Design review of a minibinder against a DUF4352 domain-containing protein

The target was a DUF4352 domain-containing protein from Microbacteriaceae, possibly a single domain of it. Its binding site combined short stretches of strand with several loops.

Target sequence: MVEATWGQVADLGNGVQATIADSKRLEVKAETPGETSGPAVALTVELTNKSQGSIDVGSPIVTLTDQAGVLGQPTTSSPFKPFTGSVAPGKSAAAVLVFLVPRSDAGPFKLSVTYAAGQPTALFSGTI

Starting binder, 64 residues: GYYLVRGEYVKTPKMILKIVEAYDEDDAKEAFLEKRVENGFKDREDLEEYLKEHPMTLKAVQIN

Backbone model:
Amino acid sequence: MVEATWGQVADLGNGVQATIADSKRLEVKAETPGETSGPAVALTVELTNKSQGSIDVGSPIVTLTDQAGVLGQPTTSSPFKPFTGSVAPGKSAAAVLVFLVPRSDAGPFKLSVTYAAGQPTALFSGTI
Amino acid sequence: GYYLVRGEYVKTPKMILKIVEAYDEDDAKEAFLEKRVENGFKDREDLEEYLKEHPMTLKAVQIN
Repeated sequence: MVEATWGQVADLGNGVQATIADSKRLEVKAETPGETSGPAVALTVELTNKSQGSIDVGSPIVTLTDQAGVLGQPTTSSPFKPFTGSVAPGKSAAAVLVFLVPRSDAGPFKLSVTYAAGQPTALFSGTI
Repeated sequence: GYYLVRGEYVKTPKMILKIVEAYDEDDAKEAFLEKRVENGFKDREDLEEYLKEHPMTLKAVQIN
């Protein structure tokens, strides 16, 4: 477990670093059947490859919890943007991850980022 | 336990994510589909007909 606050850099193992580059509250509108509209938070997560090999960024597990430990439901509604492809040595990739969170939920929040199985989890804390 | 389930459409780059409470990965995939029915489908048959025209693969991973 690696602990950080918003904006600090966390090491995820194997030369991969993570940071939370931006956070904001917004309202999402579901445009696909089976998705839910509502108040949400959007977090921009940046992964930087400090290793000497390409890394696959398509499978990180990211969860958001509030002060009471309640999980925010992820949504792929706009502005969601997944990590895509692989990241060459020295390069970075960013994703915008969106979680449904009631407007009355002031946090603080914890964002858990696990880059790959068997690697350390980064736990970012902050308000949005 | 809690599972993150990722549904990826085969024909487009769109995906749907849900966290569900389930006993194992197969149960989690079923719970994902039931939550989808609750949002925009008449019943499970309606969802399954939609998925014939919009095929989707499901992957589930435990998160607790």

On the target, the site included a loop from Thr32 to Thr36, strand residues Ile61 to Thr63, and a stretch from Leu71 to Pro82. The binder's second strand lay along it, making backbone hydrogen bonds to target Gln73 and Thr76. All structures and outcomes described here were computed, not measured.

The first design, Y2Q+L4D+N39G+I63L, decreased predicted affinity relative to the start, which remained the current lead. Binder Asn39 had hydrogen-bonded to target Gly34 and Thr36, and binder Tyr2 had rested on target Leu71, while the other two positions made only glancing contact. The variant could not be placed reliably, so its contacts offered no explanation.

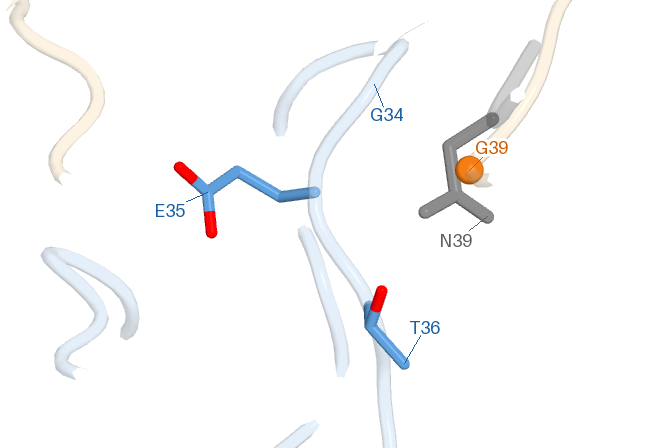
Binder mutation N39G is shown near target Gly34, Glu35 and Thr36, with the old side chain gray, the new one orange and target residues blue. The close-ups each come from a single predicted structure, whose polar contacts are dashed; only those that persist from model to model count as bonds in the text.

Once R36M was in the sequence, predicted affinity was higher, and this design became the current lead. In the binder's first helix, methionine gave up arginine's hydrogen bond to the backbone of target Pro33 but stayed against Gly34. Binder Ile16 and Asn39 gained packing on the same loop, although Met15 lost its packing on target Thr76. An uncharged side chain may have let the binder settle more closely around the loop.

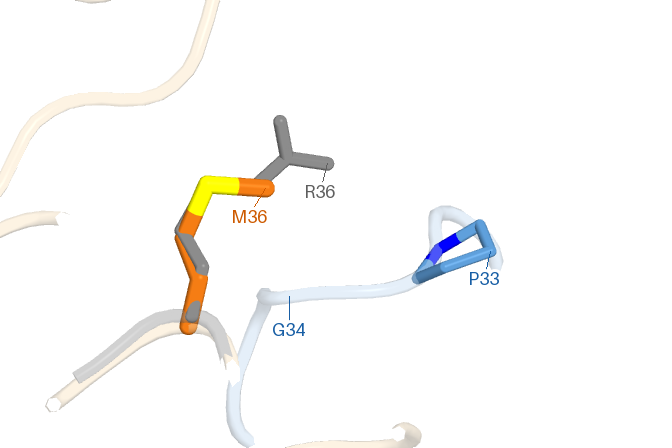
Binder mutation R36M is shown near target Pro33 and Gly34.

Swapping in N64M left modelled binding about the same, and it was not kept. At the end of the binder's third strand, methionine rested on target Leu71, which asparagine had only grazed. That added contact apparently counted for little.

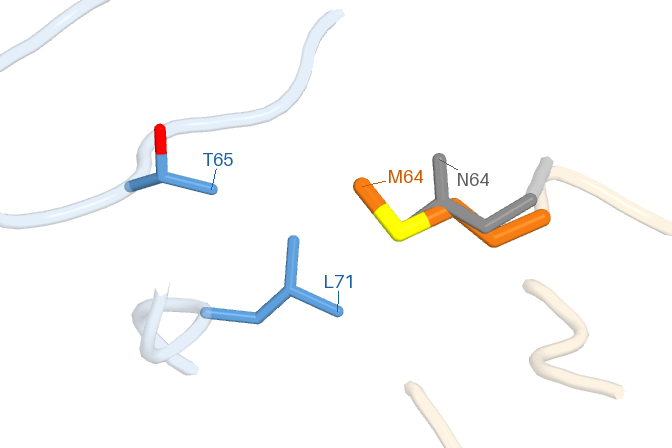
Binder mutation N64M is shown near target Thr65 and Leu71.

Versus the current lead, Y2G+R6Y+I19F+M36L was predicted to bind far worse. Binder Gly2 lost target Leu71, while Phe19 kept its backbone hydrogen bond but no longer packed against target Pro74. Binder Met15 and Leu17 also lost packing, despite gains for Tyr9 and Lys14. The bulky ring may have displaced the second strand, though no mutation was isolated.

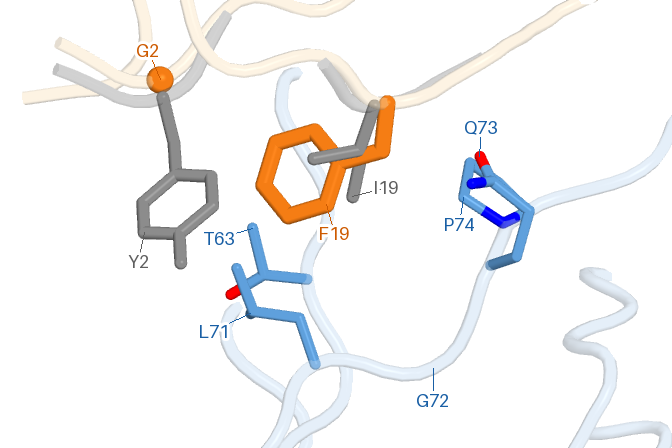
Binder mutations I19F+Y2G are shown near target Leu71, Gln73 and Pro74.

The I16M variant increased predicted affinity and became the current lead. This second-strand position lay against target Gly34 and Glu35 both before and after, and neighbouring binder Met15 regained its packing on target Thr76. A flexible, unbranched side chain may have fitted the loop more easily than isoleucine.

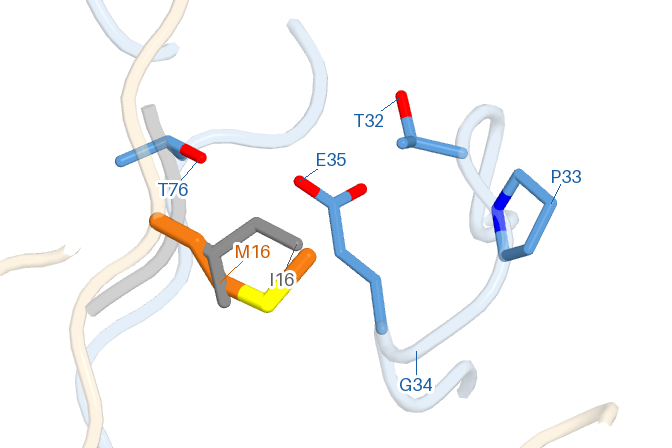
Binder mutation I16M is shown near target Gly34, Glu35 and Thr76.

With M15E+L17M+K18M+M36R in place, predicted affinity was far lower. Binder Met17 reached target Phe80, but Glu15 lost contact with target Pro82, and binder positions 18 and 39 both lost hydrogen bonds to the backbone of target Gly34. A looser hold on that loop plausibly contributed.

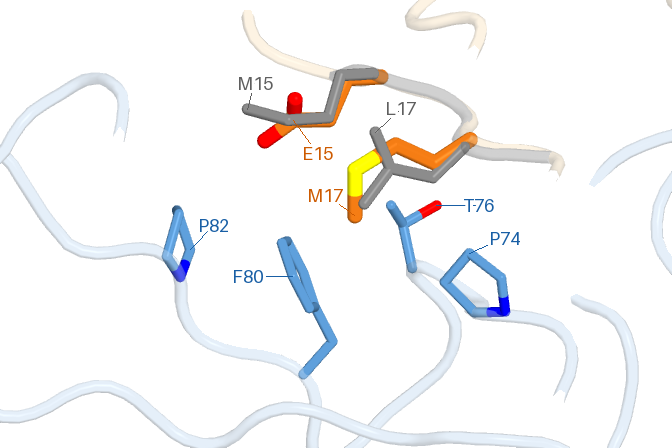
Binder mutations M15E+L17M are shown near target Pro74, Thr76, Phe80 and Pro82.

Introducing Y2N gave an about equally good binder in the prediction, and the current lead stood. Asparagine in the binder's first strand still met target Leu71, suggesting that the aromatic ring was dispensable.

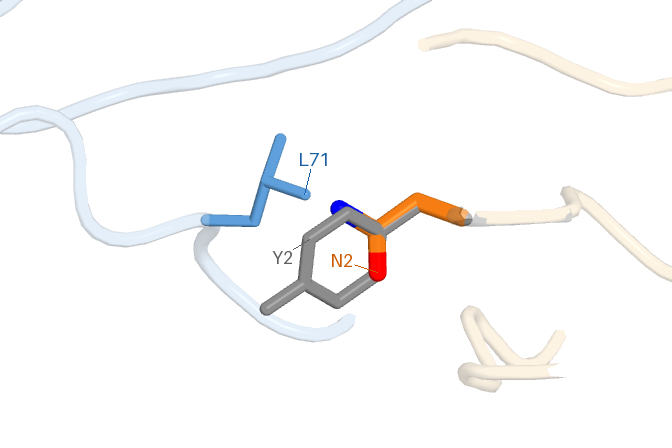
Binder mutation Y2N is shown near target Leu71.

Against the current lead, Y9F was computed to bind about equally well and was not adopted. Either ring at this first-strand position leaned on target Thr32, so the hydroxyl seemed to add little.

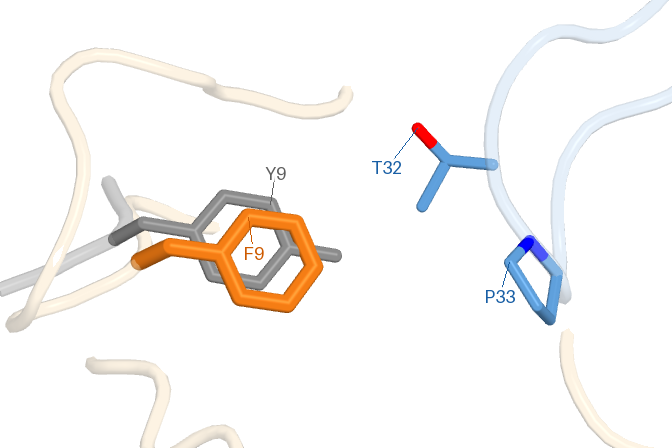
Binder mutation Y9F is shown near target Thr32 and Pro33.

Variant R6Q+Y9I+N39Y+F41L sharply decreased predicted affinity. In a binder loop, Tyr39 kept the backbone bond to target Gly34 but lost asparagine's hydrogen bond to target Thr36. Binder Ile9 only brushed target Thr32, and binder Gln6 had no lasting contact. Weaker engagement of both ends of the target loop could explain the drop.

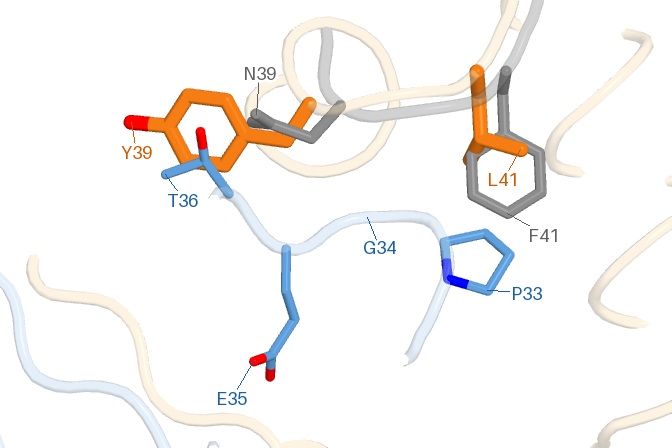
Binder mutations N39Y+F41L are shown near target Pro33 through Thr36.

Once I19E was introduced, predicted affinity was far lower. The binder's backbone bond to target Gln73 and its contact with Pro74 survived, but packing against target Leu71 did not. This single mutation suggested that the position needed a nonpolar side chain, since a carboxylate is costly to strip of water beside leucine and proline.

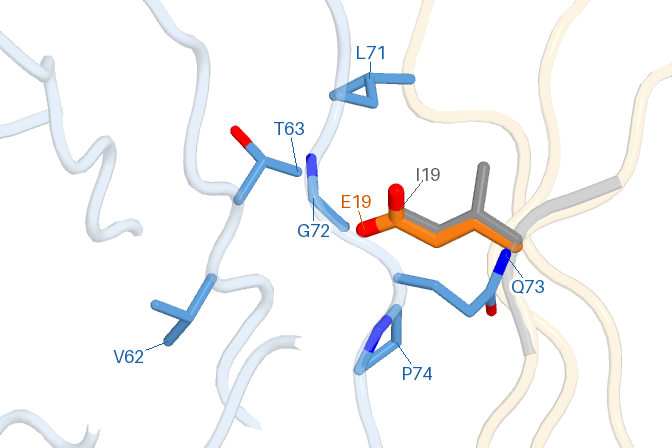
Binder mutation I19E is shown near target Leu71, Gln73 and Pro74.

Swapping in Y2D left expected binding about level, with no change of lead. Aspartate still touched target Leu71. Charge was thus tolerated at binder position 2, perhaps because it was more exposed than position 19.

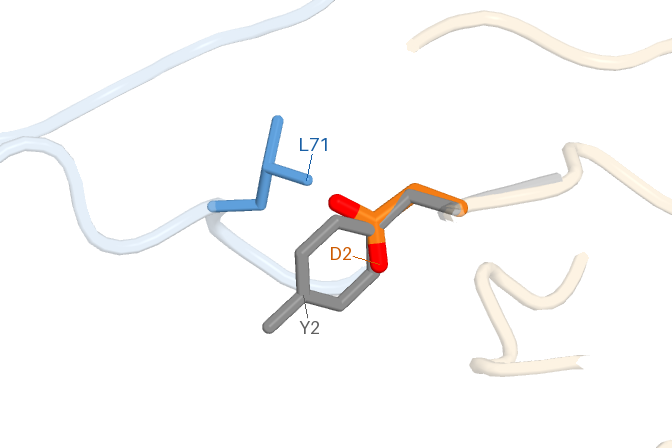
Binder mutation Y2D is shown near target Leu71.

Compared with the current lead, M36R was predicted to bind worse. Arginine recovered its hydrogen bond to the backbone of target Pro33, but binder Asn39 lost its packing on target Glu35. The reversal supported the inference that close fit around this loop mattered more than the extra bond.

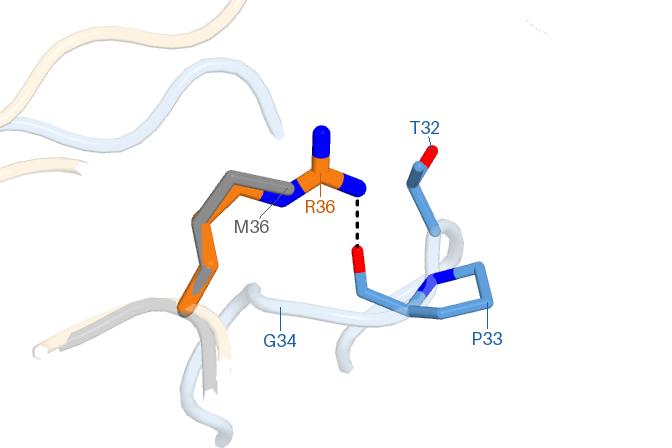
Binder mutation M36R is shown near target Thr32, Pro33 and Gly34.

The M15H variant roughly matched the current lead in predicted affinity and was not carried forward. Histidine in the binder's second strand preserved the backbone bond to target Thr76 and the packing on Thr76 and Phe80. It lost target Pro82, apparently at little cost.

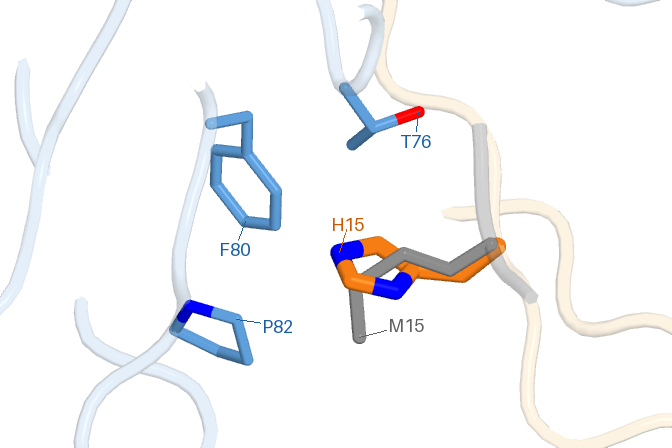
Binder mutation M15H is shown near target Thr76, Phe80 and Pro82.

With L4E+Y9L+K35R+I63D in the sequence, computed affinity was far lower. The acids at binder positions 4 and 63 lost their predecessors' light contacts around target Ile61, and binder Leu9 barely reached target Thr32. Binder Met15 and Leu17 also shed packing. A new hydrogen bond from binder Arg35 to target Gln73 did not compensate, possibly because the acids faced a largely nonpolar surface.

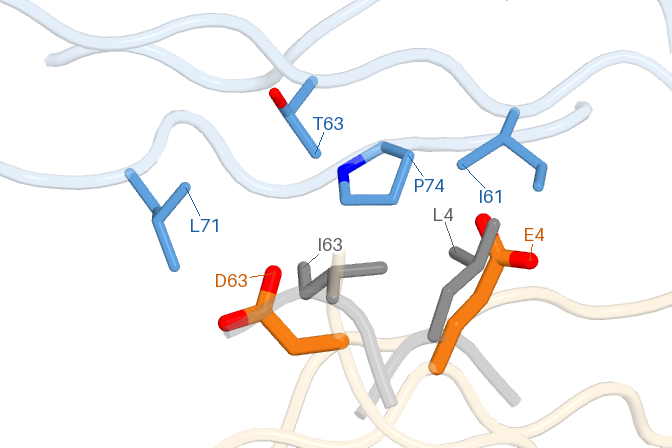
Binder mutations I63D+L4E are shown near target Ile61, Thr63, Leu71 and Pro74.

Introducing Y2R+L17M+N39Q+Y50F produced a much weaker predicted binder. Binder Gln39 kept its hydrogen bonds but lost packing on target Glu35 and Thr36. Binder Met17 traded target Thr76 for Phe80, and binder Met15 also stopped packing on that threonine. Binder positions 2 and 50 held their contacts, so the longer side chains at 17 and 39 were the likelier causes.

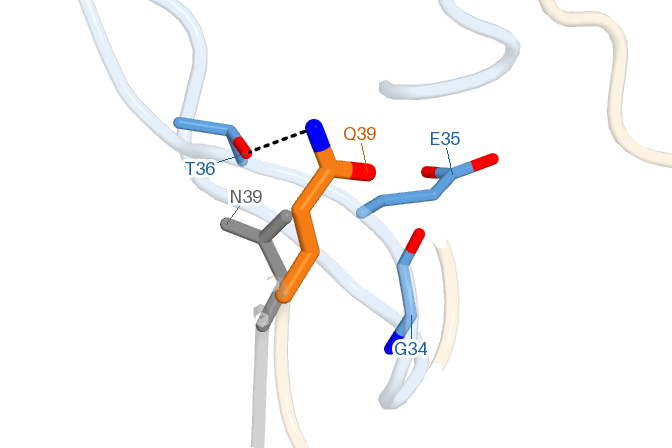
Binder mutation N39Q is shown near target Gly34, Glu35 and Thr36.

Versus the current lead, Y2N+I19V+F41I+I63V was predicted to bind better, and it took over as lead. Binder Val63, in the third strand, packed against target Thr63, which isoleucine had only skimmed. Binder Val19 retained target Leu71, Gln73 and Pro74, while binder Asn2 and Ile41 stayed on target Leu71 and Pro33, respectively. Smaller side chains may have allowed closer seating, but the gain could only be assigned to the set.

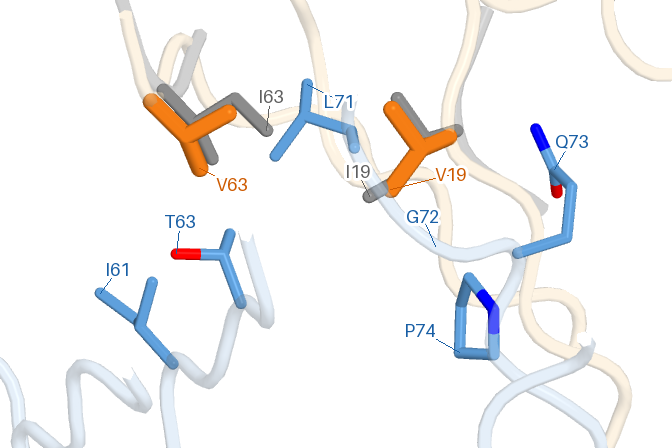
Binder mutations I19V+I63V are shown near target Thr63, Leu71, Gln73 and Pro74.

Variant L4F about matched the current lead in predicted affinity and was set aside. The first-strand ring added target Val62 to the existing Ile61 contact, and binder Leu17 reached target Phe80. The contacts did not explain why more packing brought no gain.

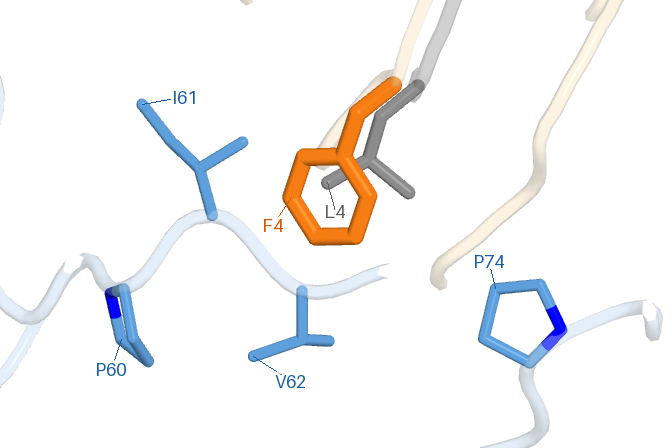
Binder mutation L4F is shown near target Pro60, Ile61, Val62 and Pro74.

Once N2D+R6P+L17I+V19A was in place, predicted affinity was far lower. No dependable pose emerged, so any explanation was tentative. Binder Arg6 had hydrogen-bonded to the backbone of target Gly58, and binder Leu17 and Val19 had both rested on target Pro74. Proline may have disrupted the first strand, and alanine may have been too small to replace valine.

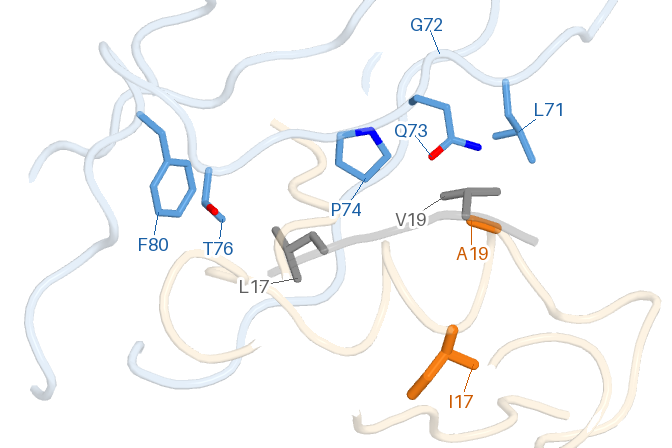
Binder mutations L17I+V19A, laid onto the earlier design's pose, are shown near target Leu71, Pro74, Thr76 and Phe80.

The best design overall carried Y2N+I16M+I19V+R36M+F41I+I63V. It was predicted to bind far better than the start, and its interface was modelled with confidence.

Final sequence: GNYLVRGEYVKTPKMMLKVVEAYDEDDAKEAFLEKMVENGIKDREDLEEYLKEHPMTLKAVQVN

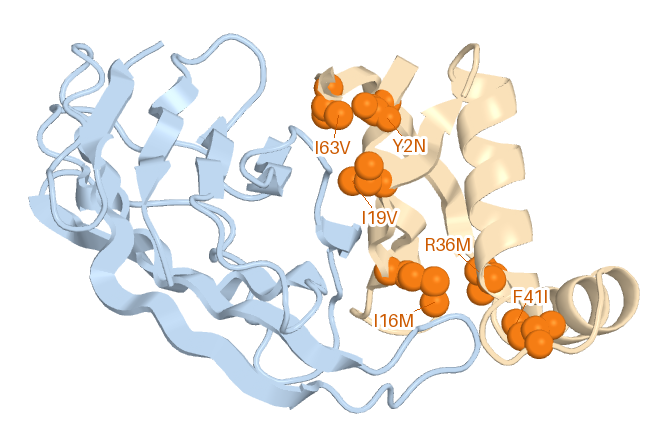
The whole final complex is shown with the target pale blue, the binder pale orange and side chains that differ from the start as orange spheres.

Overall, the predictions favored a binder whose second strand made backbone bonds from positions 15 and 19 to target Thr76 and Gln73, with Leu17 and a valine or isoleucine at 19 covering target Leu71, Pro74 and Thr76. Around target Gly34, they favored methionine at binder positions 16 and 36, each supported by a single mutation. The best design also kept hydrogen bonds to that loop from binder Lys18 and Asn39, and nonpolar packing from binder Ile41 and Tyr50 on target Pro33. Aliphatic side chains at binder positions 4, 61 and 63 suited target Ile61 and Thr63.

Binder position 2 tolerated polar or acidic residues, 4 and 9 accepted phenylalanine, and 15 accepted histidine. The predictions argued most directly against glutamate at 19 and arginine at 36. Acids at 4 and 63, proline at 6, phenylalanine or alanine at 19, and replacements for Leu17, Lys18 or Asn39 appeared only in unfavorable combinations, which made them worth avoiding on weaker evidence.